# A nanobody against the IAA19 PB1 domain

## The starting design and how it sat

The starting design was a 120-residue nanobody set against the PB1 domain of the auxin-responsive protein IAA19 from Arabidopsis thaliana. Every structure and effect on binding here was computed, so each is a plausible estimate and none is a measurement.

Target sequence: LGYVKVSMDGVPYLRKMDLGSSQGYDDLAFALDKLFGFRGIGVALKDGDNCEYVTIYEDKDGDWMLAGDVPWGMFLESCKRLRIMKRSD

Starting binder: QVQLQESGGGLVQAGGSLRLSCAASGRTDSVKYYAWFRQTPGKEREFVAAISSDGDRTLYADSVKGRLTISRGNAKNTVSLQMNVLKPDDTAVYYCAAIVKRFLRSEWYWGQGTQVTVSS

This is the structural model for those sequences.
Amino acid sequence: LGYVKVSMDGVPYLRKMDLGSSQGYDDLAFALDKLFGFRGIGVALKDGDNCEYVTIYEDKDGDWMLAGDVPWGMFLESCKRLRIMKRSD
Amino acid sequence: QVQLQESGGGLVQAGGSLRLSCAASGRTDSVKYYAWFRQTPGKEREFVAAISSDGDRTLYADSVKGRLTISRGNAKNTVSLQMNVLKPDDTAVYYCAAIVKRFLRSEWYWGQGTQVTVSS
Repeated sequence: LGYVKVSMDGVPYLRKMDLGSSQGYDDLAFALDKLFGFRGIGVALKDGDNCEYVTIYEDKDGDWMLAGDVPWGMFLESCKRLRIMKRSD
Repeated sequence: QVQLQESGGGLVQAGGSLRLSCAASGRTDSVKYYAWFRQTPGKEREFVAAISSDGDRTLYADSVKGRLTISRGNAKNTVSLQMNVLKPDDTAVYYCAAIVKRFLRSEWYWGQGTQVTVSS
């Protein structure tokens, strides 16, 4: 547990957040919206297929994974950093 | 594509032990995680435990820590769940799952489930 770096496509700065202070993906969605001032991040975390952004993370194996795809505990244990990625279309 | 077959379920008295097994077949070389979930009627599936494909990392739900142990089996492509000090609250259908990474998205494969019943 600890702070992870969070980036967002199209934003020139990085933020940091303490994942241990979140109690699940709903809390994460709220925290990400707060960090970047966009309401759409929370929706994208829950339903990425219909949103401009998807939230992905790099795990301990170096794989990029979709946030929300695995149980919260697995995400929390393995996450090294987060990226709010703009969907290409 | 991954196929999963659970076994080892049954009836056991409170305080007893049971060992569940999950045999995986198909494209198992692409599996990133194996996991156990459980479900009681009228409730959502609950995460129980997960293990990385290489067996090096394990994770447990708080409700089962210290009592349940996930491990890779000695047999090829197997995953086990050792269940000790069982409680009536552990009564559920237990499902084996395999998580396969495809690009960014994960694909989930599920077994048919095996019933565990813990009597007082």

Numbering runs sequentially along each chain and follows no antibody scheme.

Binder K32, in CDR1, formed salt bridges with an acidic cluster on the target, D59, D61 and D63, while binder R57, in CDR2, paired with target D61 and E77. A nonpolar patch around target V70, P71 and M74 was covered by binder Y33, F37, F47, A50, L59 and W108. In CDR3, binder K101 and L104 lay along the target strand containing W64, M65 and L66, and binder S106 met target D69. Each mutant was built on the best design so far, the incumbent, and compared with it.

## The nonpolar patch and target D61

With W108F in place in CDR3, predicted binding rose. The tryptophan had rested on target V70 and P71 and hydrogen-bonded to the backbone of D69. Phenylalanine gave up that bond, kept the packing and also reached target M74. Binder F47 gained contact with target G73 and E77, although binder R57 lost its salt bridge to E77. The smaller ring may have let the surfaces settle together more comfortably. W108F was carried forward.

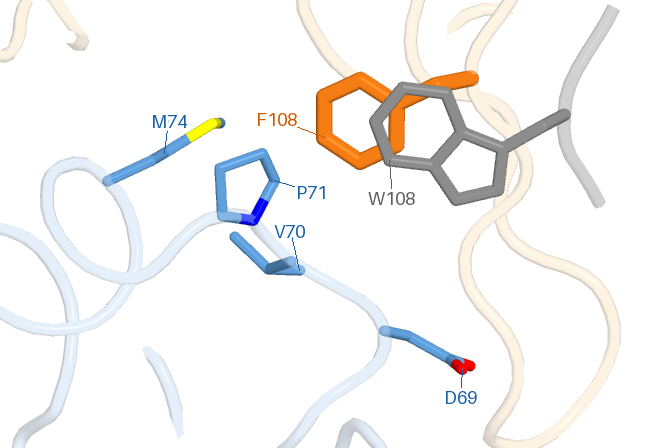
W108F beside target D69, V70, P71 and M74, with the old side chain gray, the new one orange and target residues blue. Only one of the repeated predictions is pictured each time, with dashes for its possible hydrogen bonds; only those that persist from model to model count as bonds in the text.

G55T, when placed in the incumbent, shifted modelled binding favorably. This CDR2 glycine had made no lasting contact, whereas threonine lay against target D61 and hydrogen-bonded to it. Binder S52 also gained a bond to D61, and binder Y33 moved its bond from target D61 to D59. A small hydroxyl side chain suits a carboxylate, and the extended network probably explained the gain. G55T was kept.

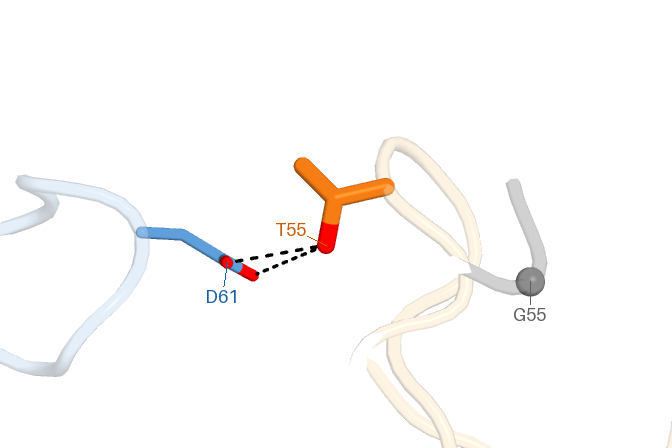
G55T beside target D61, with the old binder laid onto the new pose.

## The target strand and the acidic cluster

The computed outcome of L104I was a complex of about the same stability. The CDR3 leucine had touched target I56 and W64 and shared a backbone hydrogen bond with L66. Isoleucine preserved all of this and added packing against target M65 and L66, to no evident benefit. Either aliphatic shape seemed to serve, and the incumbent kept leucine.

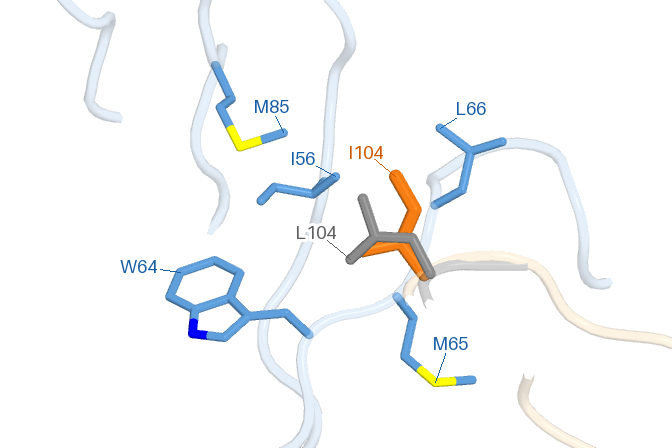
L104I among target I56, W64, M65, L66 and M85.

K32S was logged in CDR1, and predicted affinity worsened greatly. Lysine had bridged target D59, D61 and D63 while lying against M65; serine held no steady contact. Binder S52 and T55 also lost their hydrogen bonds to target D61. Binder K101 picked up a salt bridge to target D59, apparently a poor replacement for a positive charge within the cluster. The mutant was dropped.

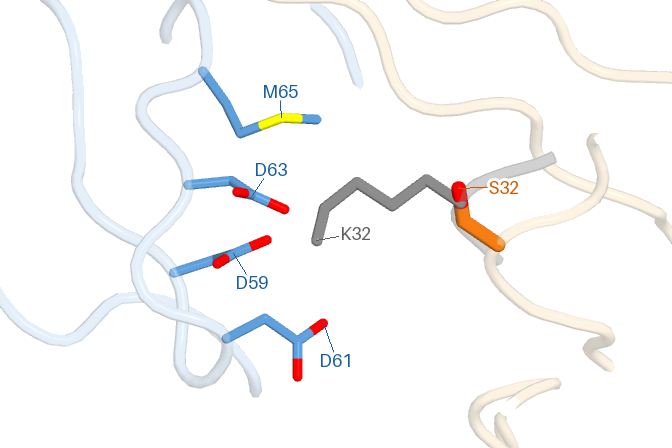
K32S with target D59, D61, D63 and M65.

The Y33N substitution, also in CDR1, reduced expected affinity. Tyrosine had both hydrogen-bonded to target D59 and leaned on M74, while asparagine only bonded to target D61. Binder K32 lost its salt bridges to target D59 and D61 as binder K101 engaged the cluster. The ring may therefore have helped position its neighbor as well as covering the methionine. Tyrosine stayed.

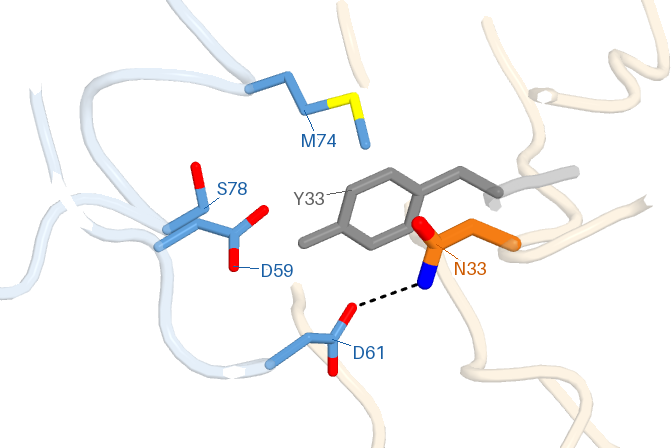
Y33N with target D59, D61, M74 and S78.

## CDR3 at target V70 and P71

In a word, the prediction for F108L was better. Leucine sat on target V70 and P71 as phenylalanine had. Elsewhere, binder K101 lost contact with target D63 and binder D54 came near that same like-charged residue, so the contacts did not explain the gain. Position 108 had now improved with each reduction in size, suggesting a preference for a compact hydrophobic group. F108L joined G55T in the incumbent.

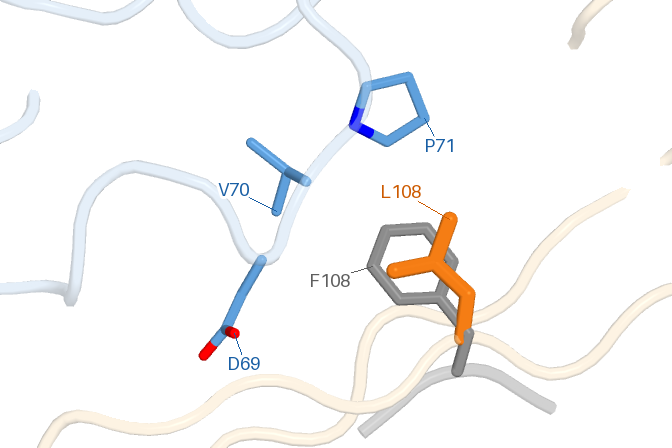
F108L beside target D69, V70 and P71.

## CDR2 by the target's K60 loop and helix

With L59N in place, modelled binding stayed level. The CDR2 leucine had lain against target E77 and S78 in the helix. Asparagine held those contacts and added a hydrogen bond to target K60, which perhaps only repaid the cost of taking an amide out of water. The incumbent was unchanged.

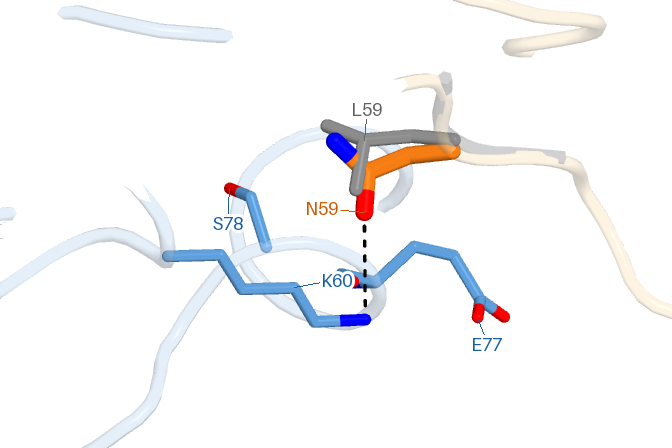
L59N with target K60, E77 and S78.

R57E, when placed in the incumbent, left predicted binding about where it was. Arginine had formed a salt bridge with target D61, rested against K60 and hydrogen-bonded to its backbone. Glutamate only grazed those residues. Tolerance of a full charge reversal suggested that these contacts contributed little overall, possibly because water competed for them. Arginine was retained.

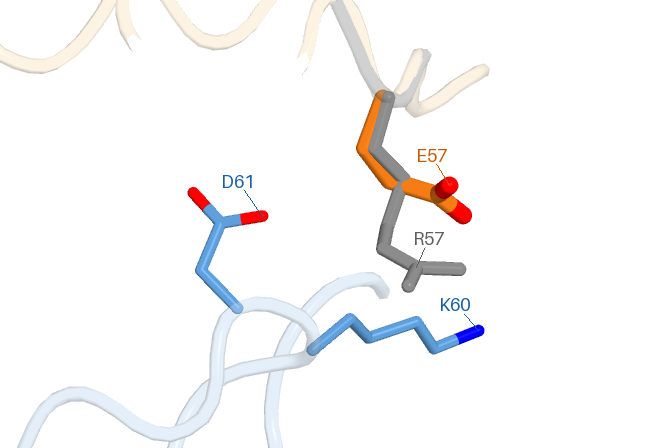
R57E near target K60 and D61.

## CDR3 along the strand and target D69

The outcome of L104I, retried in the incumbent that now carried L108, was an essentially unchanged predicted stability. Isoleucine again kept the packing on target I56 and W64 and the backbone bond to L66, and added contact with M65 and L66. A main-chain bond is available to either residue, which may be why they were interchangeable. The mutation was not adopted.

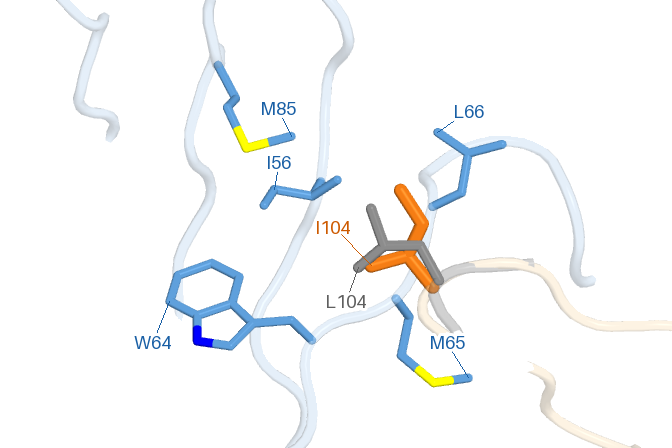
L104I with target I56, W64, M65, L66 and M85.

S106R was logged in CDR3, and computed affinity fell steeply. Serine had made a backbone hydrogen bond to target D69. Arginine kept it and spread across target M65, D69 and V70. Binder K101 gained a salt bridge to target D63 but lost its bond to the W64 backbone and its contact with M65, and binder framework K65 lost its salt bridge to target E77. The bulky side chain probably crowded K101 out of its place on the strand. Serine stayed.

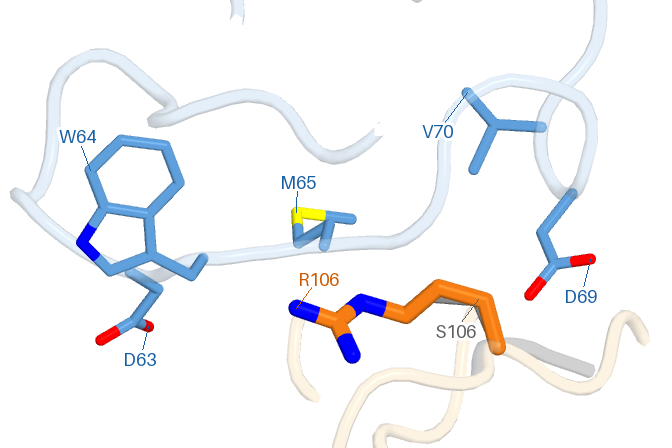
S106R with target D63, W64, M65, D69 and V70.

## CDR2 around target K60 and D61

The S52R substitution lowered predicted affinity. The CDR2 serine had hydrogen-bonded to target D61, and arginine replaced this with salt bridges to D61 and D63. Binder K32, however, lost its own bridge to D61. The added charge seemed to compete with a lysine that was already well placed, and the mutant was set aside.

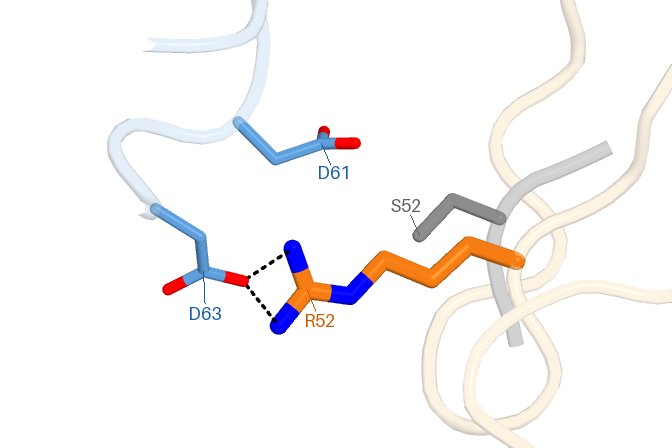
S52R beside target D61 and D63.

Summed up in a word, L59K was predicted to be worse. Leucine had touched target E77 and S78, whereas lysine touched K60 and S78 and formed no salt bridge with E77. Binder R57 lost its bond to the target K60 backbone, and binder T55 its packing on target D61. Since asparagine had been tolerated here, the likelier problem was a long, positive side chain beside target K60, and not polarity itself. Leucine remained.

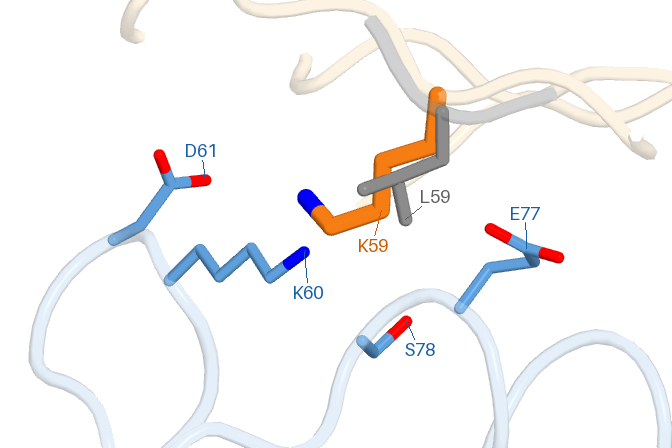
L59K with target K60, D61, E77 and S78.

With S52Y in place, modelled binding fell. Tyrosine traded serine's hydrogen bond to target D61 for packing on D59 and D61 and a bond to the K60 backbone. Binder R57 lost its bond to that backbone, and binder K32 again lost its bridge to target D61. Arginine and tyrosine had disturbed the same salt bridge, which pointed to bulk as their shared fault. The incumbent kept serine.

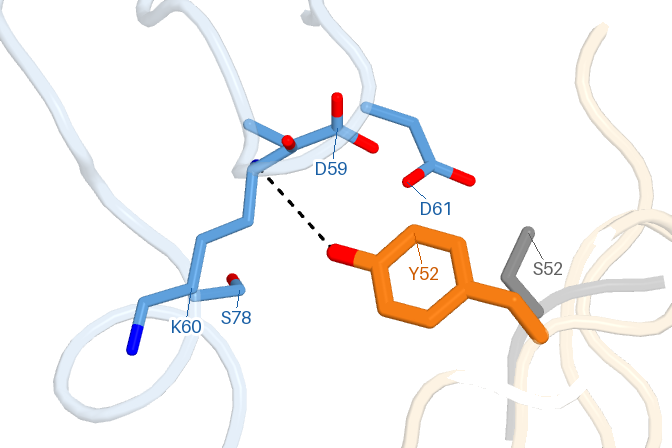
S52Y with target D59, K60, D61 and S78.

## The binder lysines near target M65

K32Y, when placed in the incumbent, shifted predicted binding sharply for the worse. Tyrosine hydrogen-bonded to target D59 and D63 and lay against them and M65, but lysine's salt bridges were gone. Binder Y33 also lost its bond to target D59, and binder F37 its contact with target M74. Filling the site with a neutral donor apparently could not stand in for charge. The mutant was discarded.

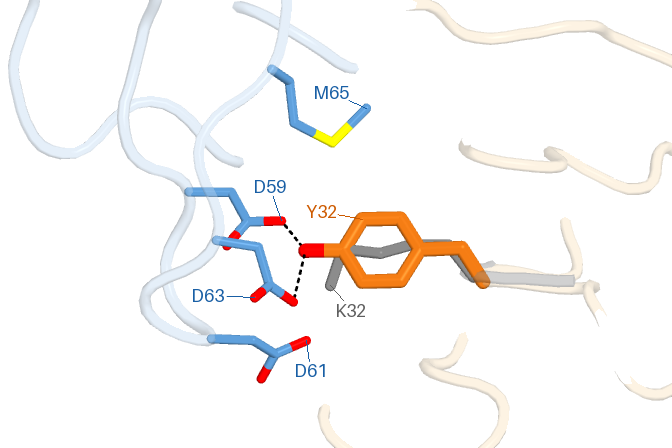
K32Y with target D59, D61, D63 and M65.

The modelled outcome of K32N was a greatly destabilized complex. Like serine, asparagine found no lasting partner where lysine had bridged the acidic cluster. Binder S52 lost its bond to target D61, and a new salt bridge from binder K101 to target D59 again did not compensate. Every replacement tried at position 32 lacked the positive charge, the simplest explanation for their large losses. Lysine stayed.

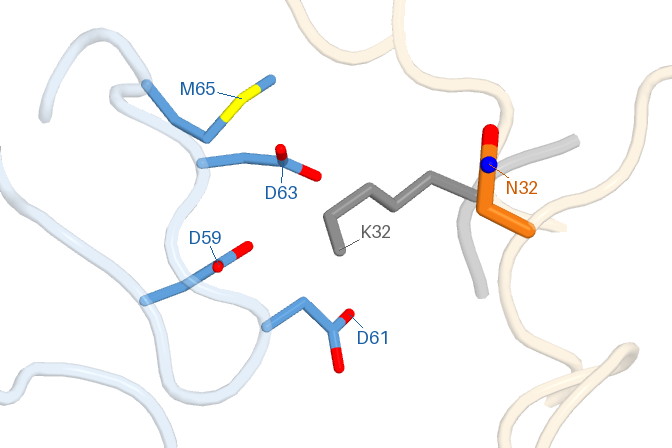
K32N with target D59, D61, D63 and M65.

K101Y was logged in CDR3, and expected affinity worsened. Lysine had hydrogen-bonded to the backbone of target W64 and lain along M65. Tyrosine touched both residues but made no such bond. Binder L104 also lost its packing on target W64, and binder R105 its packing on target D69, so the ring probably loosened the fit of CDR3 along the strand. The mutation was not kept.

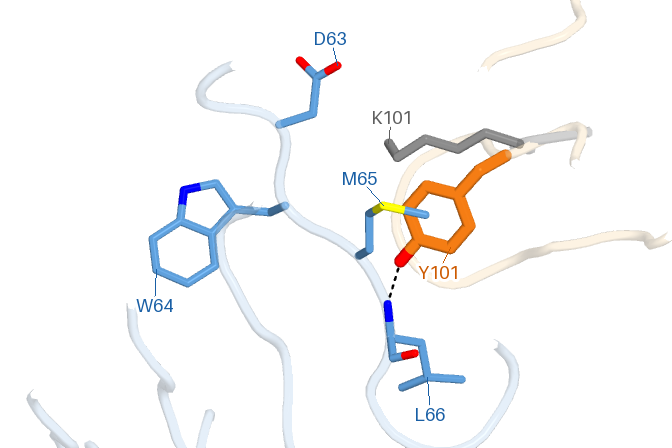
K101Y with target D63, W64, M65 and L66.

## The interface as a whole

The best design carried G55T/W108L, with the leucine reached by way of phenylalanine. It was predicted to bind far better than the starting design, and its interface was modelled with confidence.

Final binder: QVQLQESGGGLVQAGGSLRLSCAASGRTDSVKYYAWFRQTPGKEREFVAAISSDTDRTLYADSVKGRLTISRGNAKNTVSLQMNVLKPDDTAVYYCAAIVKRFLRSELYWGQGTQVTVSS

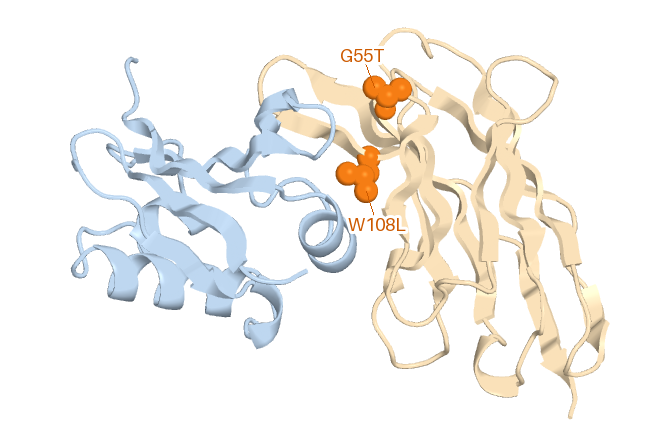
The whole final complex, with the target pale blue, the binder pale orange and the side chains changed by G55T/W108L as orange spheres.

At the target's acidic cluster of D59, D61 and D63, the predictions strongly favored lysine at binder position 32, supported by tyrosine at 33 and small hydroxyl side chains at 52 and 55. On the nonpolar patch they favored leucine over the aromatics tried at binder 108, against target V70 and P71, while binder Y33, F37, F47 and I99 covered target M74. Along the target strand and D69 they favored lysine at binder 101, leucine or isoleucine at 104, and the small serine at 106. Binder 57 tolerated glutamate, and 59 tolerated asparagine.

The predictions disfavored neutral replacements for binder K32, asparagine in place of the ring at 33, bulky residues at 52 or 106, tyrosine at 101 and lysine at 59. Several of these made new contacts of their own while binder K32 or K101 lost theirs, so a mutation against this target is best judged by its effect on those lysines as well as by what it adds.